# Shaping a minibinder against molybdenum cofactor biosynthesis protein B

The target is bacterial molybdenum cofactor biosynthesis protein B.

Target sequence: MIKVGIVTISDSCSKKTHEDESGPMIKKMVEAKGLKVERHEIVPDEREAIKSAVINMVDVMKLDMVLTTGGTGIGPRDVTPEAVKPLLDKELPGVSEQIRRIGAQNSPRAILSRGLAGVRRQSLIVNLPGSPRGVEESLNAILDVLIHSVDMIHGKGH

The binder is a 64-residue minibinder with two helices.

Starting design: QQHQEERRMIYEELLERLRAVRRKYLREYEQMDDSDPEALQAIIQILKIINQRIQAVEEALEQQ

The two are predicted to dock like this:
């Protein structure tokens, strides 16, 4: 059973001034595919907080897939790609390209996303858009491929 | 009513302290290399215990 970690990256959600709707959307969609969400954390848009959450989920909890939401734009507080990029052993640019392509069908601003995807140790890490709709669109397009990717990361070829 | 609010505040403070301690050990873990595998394993075990305590406090807050 694939074990999933979710990181919601949002200043307002971490201060409890806004309710996280994107994290629950991720949970709903991955559990519908038979995956198990082991951990969901809400962190501020801070590079060290994001990095710590991801390292904890990958290196300590040994989760198979870490899905982040938020912080992928071009705003002054958007730092998720910078927090995640140093952690990756391998980049999977095709995953991020597909997320942007699907998002651009409904919102031209999706091309401004700087989200990354890649592999750290035995875990897949994917930056998803911050909105619940963006999450839904992205996972509809890529989740089956991500599930297959976990087998490949673990050396279970096709 | 006031007792429930005081208990919630105690758990929220504990949760914040546990998260701060976890950040400290994660920073230490990040700076370690492969030269001392026993120290690396000790940090990992400490982090696992902290994660378990965080989850227990979160579950207690959720049940309120």
């Amino acid at each position: 059973m694939i074990k999933v970690g979710i990181v919601t990256i949002s200043d307002s959600c971490s201060k409890k001034t806004h309710e996280d709707e994107s994290g629950p959307m991720i949970k709903k969609m991955v559990e519908a595919k038979g995956l198990k969400v082991e951990r969901h954390e809400i962190v501020p848009d801070e590079r060290e907080a994001i990095k710590s959450a991801v390292i904890n989920m990958v290196d300590v909890m040994k989760l198979d897939m870490v899905l982040t939401t938020g912080g992928t734009g071009i705003g002054p507080r958007d730092v998720t790609p910078e927090a995640v990029k140093p952690l990756l052993d391998k980049e999977l640019p095709g995953v991020s390209e597909q997320i942007r392509r699907i998002g651009a069908q409904n919102s031209p601003r999706a091309i401004l996303s700087r989200g990354l995807a890649g592999v750290r140790r035995q875990s897949l890490i994917v930056n998803l858009p911050g909105s619940p709709r963006g999450v839904e669109e992205s996972l509809n397009a890529i989740l089956d491929v991500l599930i297959h990717s976990v087998d490949m990361i673990h050396g279970k070829g096709h | 009513q006031q007792h429930q609010e005081e208990r919630r505040m105690i758990y929220e403070e504990l949760l914040e302290r546990l998260r701060a301690v976890r950040r400290k050990y994660l920073r230490e873990y990040e700076q370690m290399d492969d030269s001392d595998p026993e120290a690396l394993q000790a940090i990992i075990q400490i982090l696992k215990i902290i994660n378990q305590r965080i989850q227990a406090v979160e579950e207690a807050l959720e049940q309120q």

The site centers on a helical stretch of the target from E48 to M61. Around it lie helical L87, strand residues R39, E41, I42 and R120, and loop residues K16 and R121.

All structures here are predicted, and every verdict on binding is computed from them rather than measured. Each design is made from, and compared with, the current lead, which is initially the starting design.

## Polar contacts around the target helix

Would E58Y impair recognition of the target? Yes, recognition is predicted to suffer greatly. On the binder's second helix, E58 forms a salt bridge with target R39. Tyrosine cannot supply that negative charge, and the binder settles in a different pose, with Y58 against target P44 and E46 and hydrogen-bonded to the latter. The bridge may help hold the original orientation.

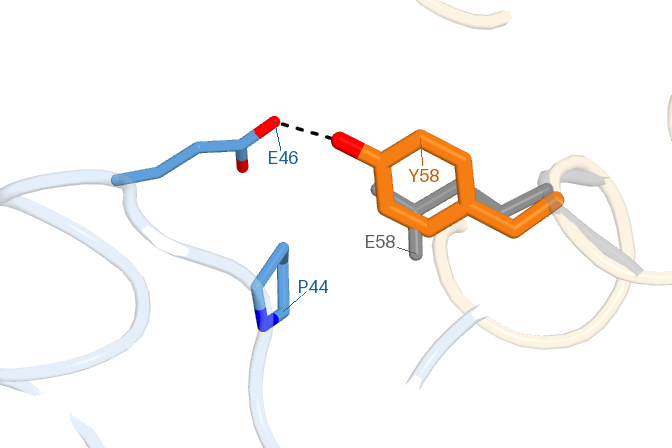
E58Y near target P44 and E46, with the old binder laid onto the new pose, the old side chain gray, the new one orange and target residues blue. Here and below, any dashes link polar atoms that lie close in one sampled model; a bond that most other predictions lack is treated as absent in the text.

Is R27N/E30L/N51H/Q55V expected to keep, gain or lose binding? It is likely to keep it. On the first helix, N27 gains hydrogen bonds to target E48 and K51. L30 still touches target I55 and K51, shedding both the glutamate's salt bridge to K51 and its like-charge approach to E48. On the second helix, binder H51 retains the hydrogen bond to target N56 and reaches R39 and M61, while V55 only grazes R39, as the glutamine did. Gains and losses may cancel, and the lead stands.

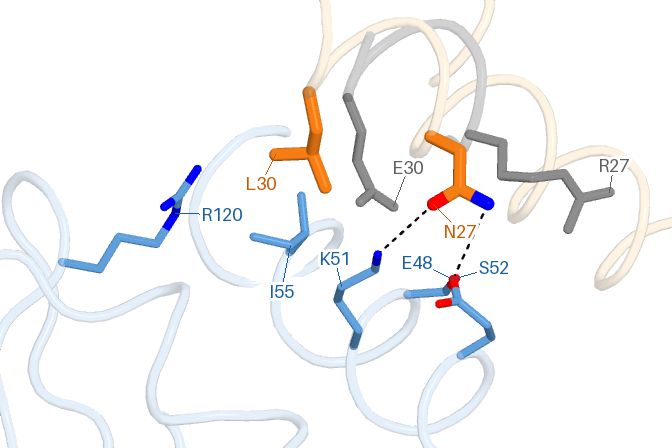
E30L and R27N beside target E48, K51, S52, I55 and R120.

Would R22M hurt the binder's grip? Yes, the modelled grip weakens. R22, on the first helix, bridges to target E41, although it also lies near positive R39. Methionine gives up both charge interactions and leans on target N56. New hydrogen bonds appear elsewhere, but binder E12 loses its bridge to target K16. The arginine seems worth keeping despite its like-charged neighbor.

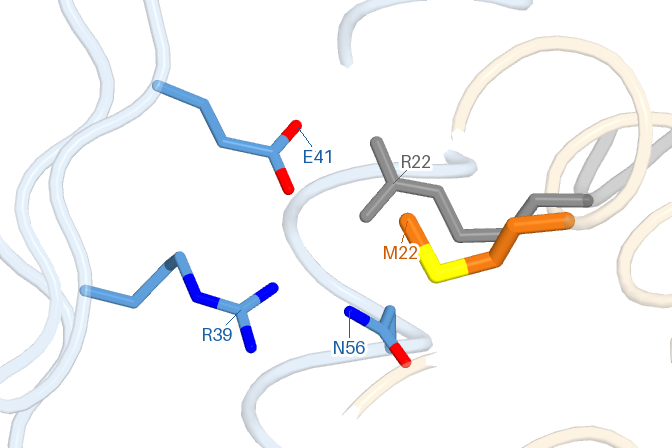
R22M with target R39, E41 and N56.

## The face of the target helix

Is Y29K an upgrade? No, it is a large predicted downgrade, and the binder finds no reliable placement. Y29, on the first helix, rests against target I55 and D59 and hydrogen-bonds to D59 and R121. Lysine might seem a good partner for an aspartate, but it lacks the ring's broad surface and would bring positive charge toward R121, which may explain the loss.

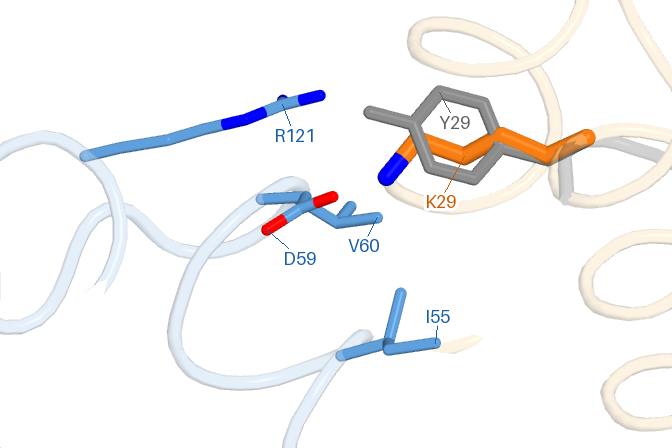
Y29K laid onto the earlier pose, near target I55, D59, V60 and R121.

Is the effect of R23I/L26V/E30L/E62A on predicted affinity positive, negative or null? Positive, and this design becomes the current lead. On the first helix, I23 meets target E48 and A49, where the arginine had no lasting contact. V26 covers target S52 and I55 instead of S52 and N56. L30 trades the glutamate's mixed charge interactions for nonpolar contact with target I55 and L87. Position 62, on the second helix, stays out of contact.

Elsewhere, binder R22 gains a hydrogen bond to target S52, and binder K48 reaches V60. A better hydrophobic fit along the target helix is a plausible cause, but no single substitution can take the credit.

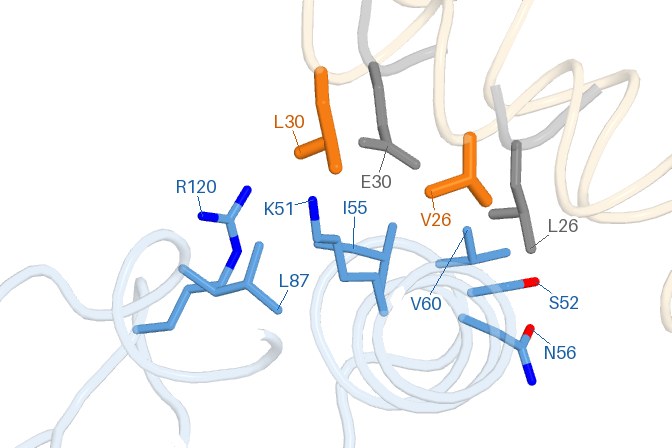
L26V and E30L among target K51, S52, I55, N56, V60, L87 and R120.

Would N51F outcompete the current lead for the target? Plausibly it would, as computed binding improves. Binder N51, on the second helix, touches and hydrogen-bonds to target N56. Phenylalanine forfeits that bond but spans target R39, N56 and M61. A flat ring suits methionine and the long side chain of arginine, and the wider contact apparently outweighs the lost bond. Histidine reached the same residues earlier without a net gain, though among other changes. N51F is carried forward into the new lead.

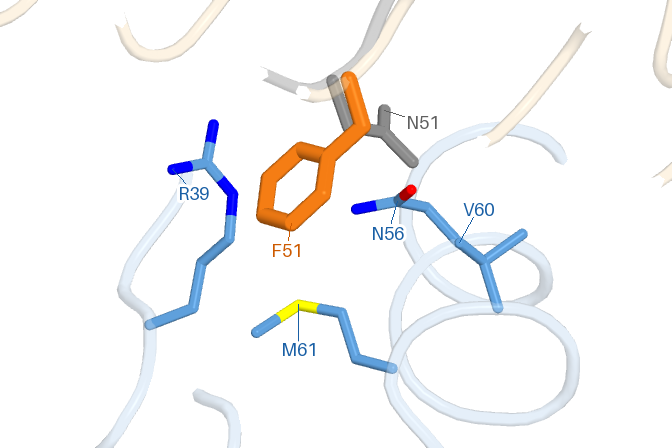
N51F with target R39, N56, V60 and M61.

Would I50L impair recognition? No, predicted recognition stays steady. Although it neighbors F51 on the binder's second helix, position 50 makes no persistent contact with the target as either isoleucine or leucine. The lead keeps I50.

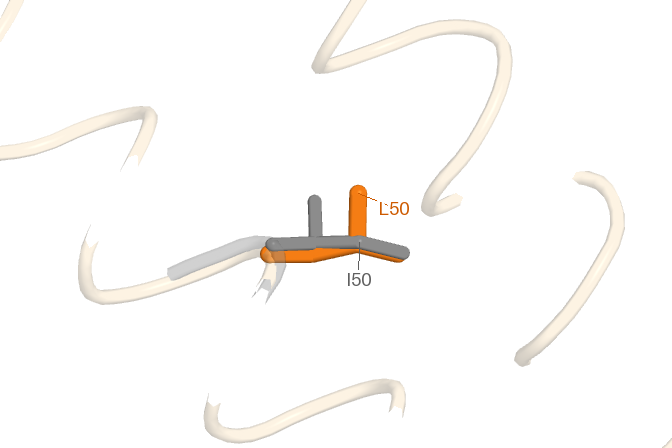
I50L, with no target residue close enough to draw.

## The strand edge and the rim

Should we expect Y29T/I54H/Q55Y/E58W to keep, gain or lose binding? It is likely to lose a great deal, with no dependable pose remaining. Threonine is probably too short to reproduce Y29's contacts with target I55, D59 and R121, and tryptophan cannot replace E58's salt bridge to target R39. Binder positions 54 and 55, which only brushed R39, also acquire rings. Substitutions at 29 and 58 were each costly alone, so they are the natural suspects, though the blame cannot be divided.

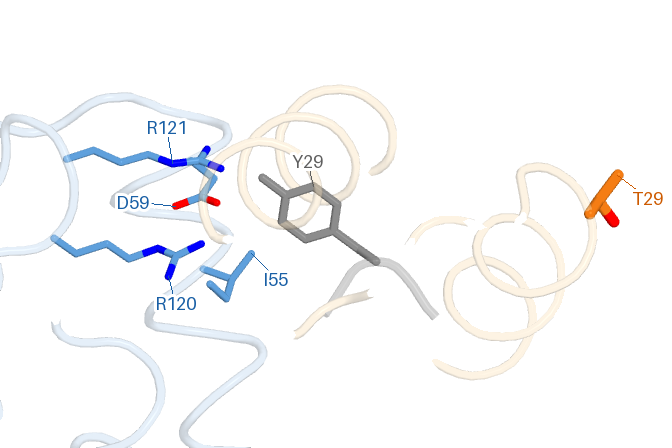
Y29T laid onto the earlier pose, near target I55, D59, R120 and R121.

Would R19D loosen the binder's grip? No, modelled binding holds steady. R19, on the first helix, hydrogen-bonds to the backbone of target I42 but sits near positive R39. The shorter aspartate makes no sustained contact, so losing the bond may be offset by relief from repulsion. R19 stays in the lead.

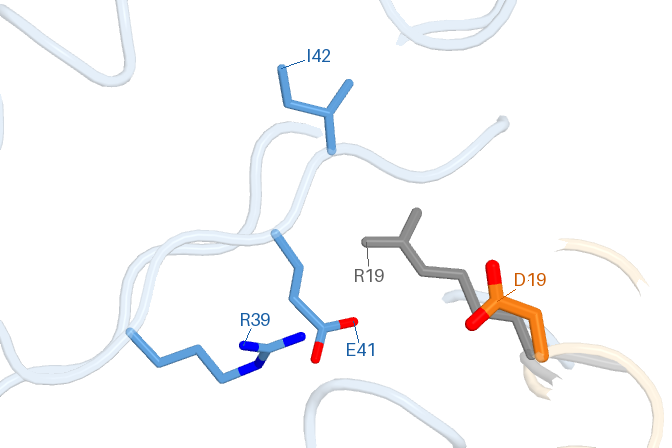
R19D beside target R39, E41 and I42.

Is Q45A an upgrade? No, it is predicted to be more of a sidegrade. Alanine favors helices, but this second-helix position does not engage the target before or after the substitution, which is not retained.

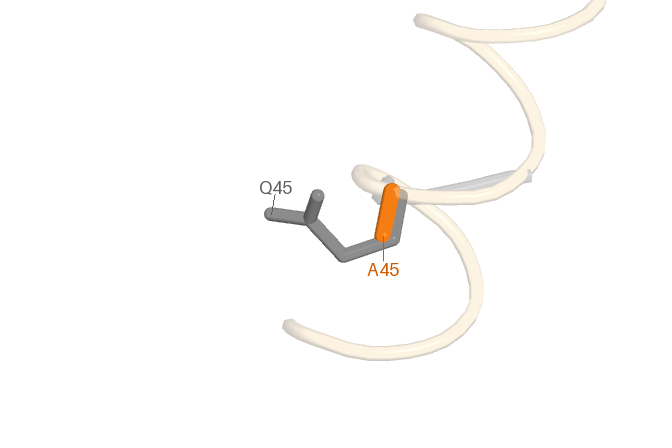
Q45A, with no target residue near enough to show.

## Along the binder's first helix

Is the computed effect of V26Y on affinity positive, negative or null? Negative. Binder V26 fits against target S52 and I55. Tyrosine keeps S52 but leaves I55, turning to target K51 and E48 and hydrogen-bonding to E48. Its neighbors adjust: binder R19 gains a bridge to target E41, while I23 loses target A49 and R22 loses N56. The ring may be too bulky for a spot that accommodates leucine or valine.

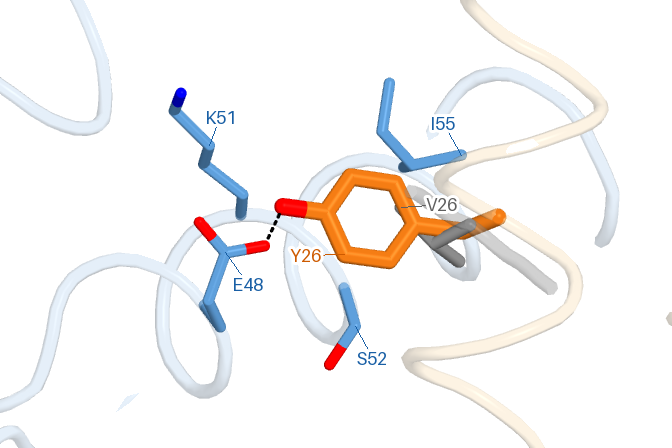
V26Y with target E48, K51, S52 and I55.

Would R22D/R27Y/Y29H/F51I outcompete the current lead? No, it is predicted to lose by a wide margin, and its position on the target is uncertain. Aspartate puts a negative charge where binder R22 paired with target E41, and tyrosine removes the lead's bridge from R27 to target E48. Smaller residues also replace Y29, beside target D59, and F51, beside target M61. With so many supports altered together, no one cause can be singled out.

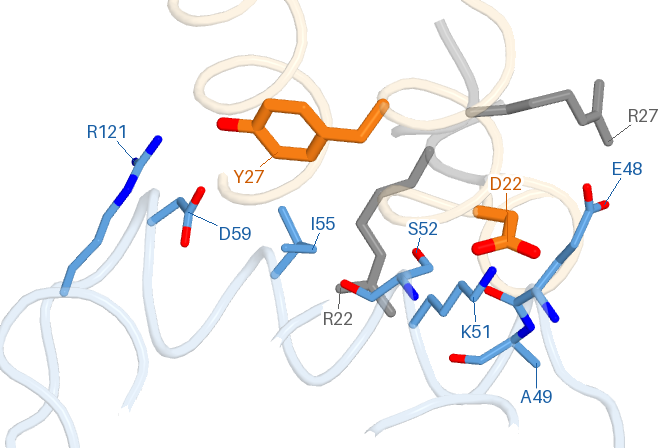
R22D and R27Y laid onto the earlier pose, near target E48, A49, K51, S52, I55, D59 and R121.

Would R22A/V26A/R27Q/F51P impair recognition? Yes, severely according to the prediction, which yields no convincing complex. The alanines remove the binder side chains that reached target E41, S52, N56 and I55, and glutamine cannot form a salt bridge with target E48. Proline takes away the F51 ring and may also distort the second helix. Any of these could contribute.

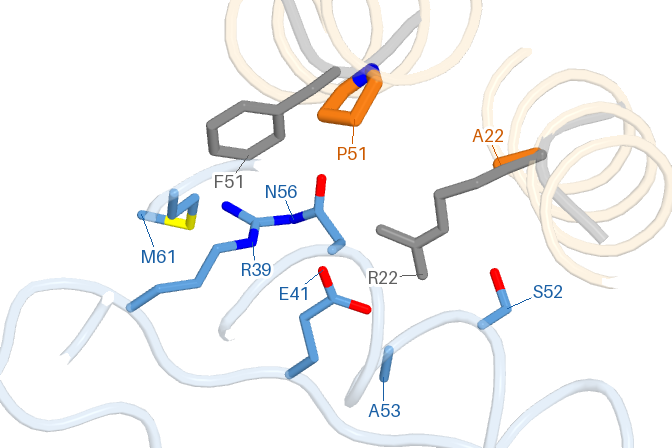
R22A and F51P laid onto the earlier pose, near target R39, E41, S52, A53, N56 and M61.

## The two ends of the target helix

Is Q41E expected to keep, gain or lose binding? It is likely to keep it. Binder position 41, early in the second helix, has no regular partner on the target with or without the charge. Nearby, binder I44 settles against target D59, with no evident benefit. The lead is unchanged.

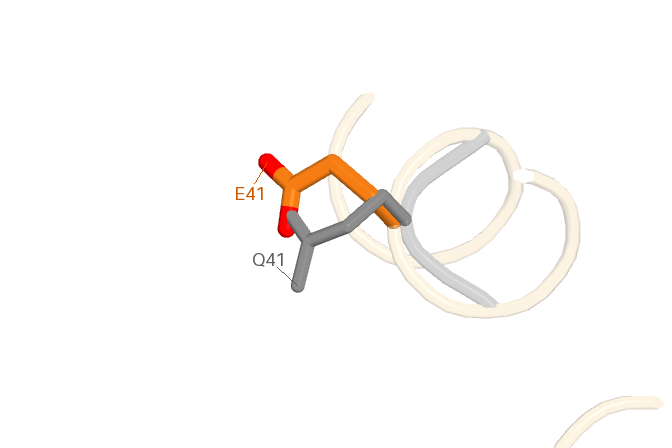
Q41E, with no target residue within drawing range.

Would R27N hurt the binder's grip? No, the predicted grip holds. On the first helix, R27's salt bridge to target E48 becomes a hydrogen bond from asparagine. A neutral polar partner seems to serve this glutamate about equally well, and the lead keeps its arginine.

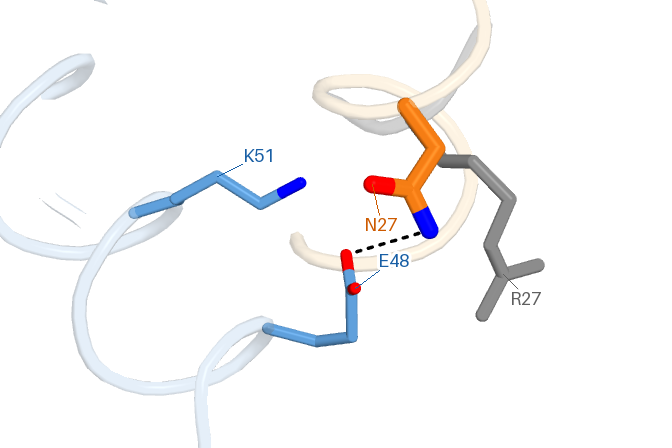
R27N beside target E48 and K51.

Is I44L an upgrade? No, it is a sidegrade in the model. On the second helix, isoleucine skims target D59 and V60, and leucine skims only D59. Such marginal contact probably contributes little either way, and I44 remains.

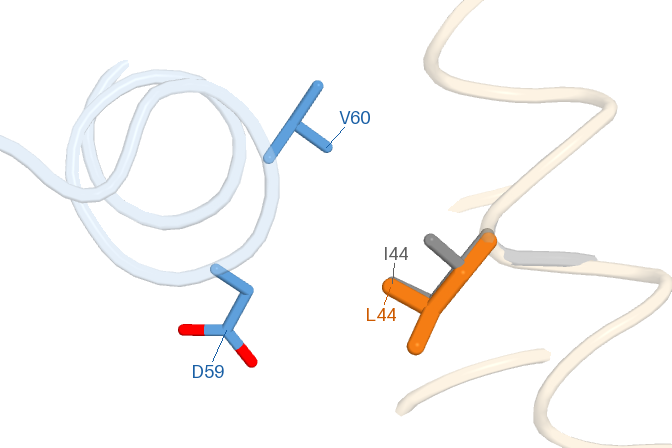
I44L near target D59 and V60.

Is the effect of I23V on predicted affinity positive, negative or null? Null. One carbon shorter, this first-helix side chain still touches target E48 but no longer reaches A49. The A49 contact therefore looks dispensable, though the lead retains I23.

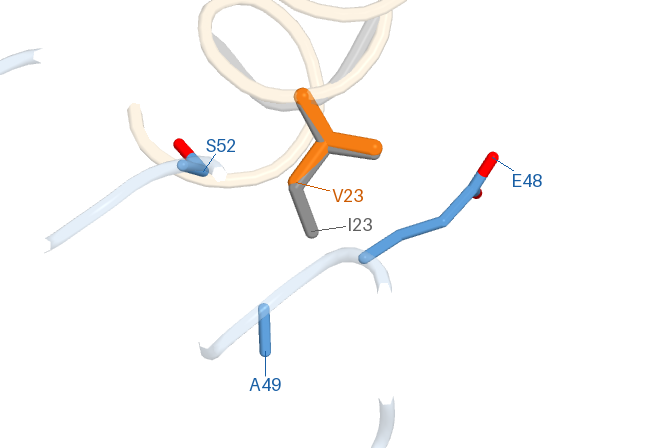
I23V with target E48, A49 and S52.

## The surface around target R39

Would E12M/F51L/I54V/E58L outcompete the current lead? No, it is expected to fall far behind, with no trustworthy binding pose. The binder gives up its salt bridges from E12 to target K16 and from E58 to target R39. It also loses the F51 ring against target R39, N56 and M61, and shortens position 54 at the fringe of R39. The changes at 51 and 58 fit earlier hints that both positions matter, but neither is isolated here.

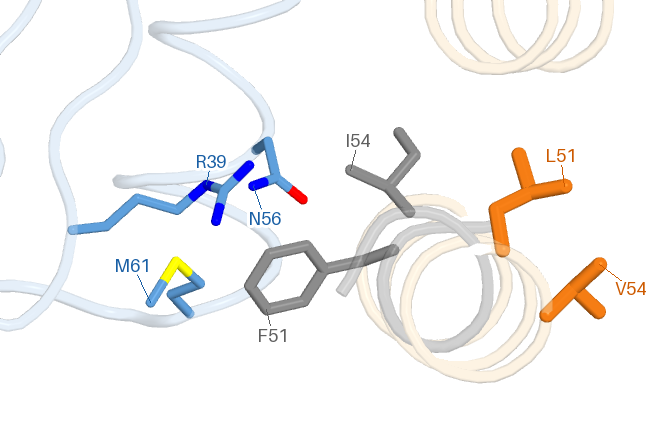
F51L and I54V laid onto the earlier pose, near target R39, N56 and M61.

## What this target asks of a binder

The best design overall carries R23I/L26V/E30L/N51F/E62A. It is predicted to bind better than the starting design, with a confidently modelled interface.

Final design: QQHQEERRMIYEELLERLRAVRIKYVREYLQMDDSDPEALQAIIQILKIIFQRIQAVEEALAQQ

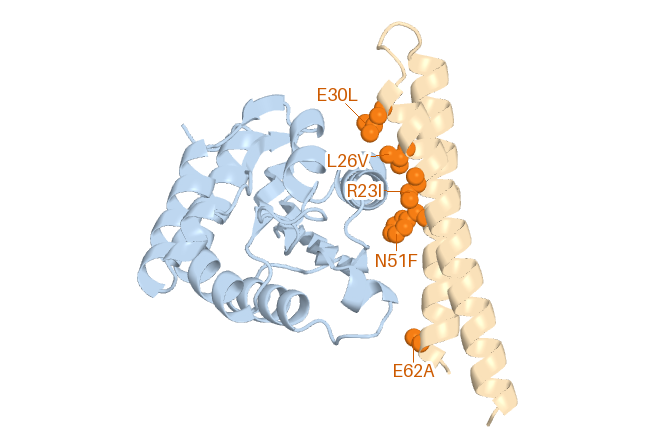
The final complex, with the target pale blue, the binder pale orange and side chains that differ from the start as orange spheres.

The predictions favor nonpolar coverage of the target helix, framed by specific polar contacts. At binder position 51, they favor phenylalanine spanning target R39, N56 and M61, the only gain traced to one substitution. At position 29, they favor tyrosine, whose ring and hydroxyl serve target I55, D59 and R121. Aliphatic residues at binder positions 23, 26 and 30 are favored as a group, running from target E48 past I55 to L87, while binder L47 and K48 cover target V60.

Among the charges, the predictions favor keeping binder E58 opposite target R39 and binder R22 opposite target E41. Binder positions 19 and 27 are more forgiving, and 41, 44, 45 and 50 tolerate the modest substitutions tried.

The changes to avoid are a bulky ring at binder position 26, loss of the tyrosine at 29, uncharged replacements at 22 or 58, and stripping several of these contacts at once.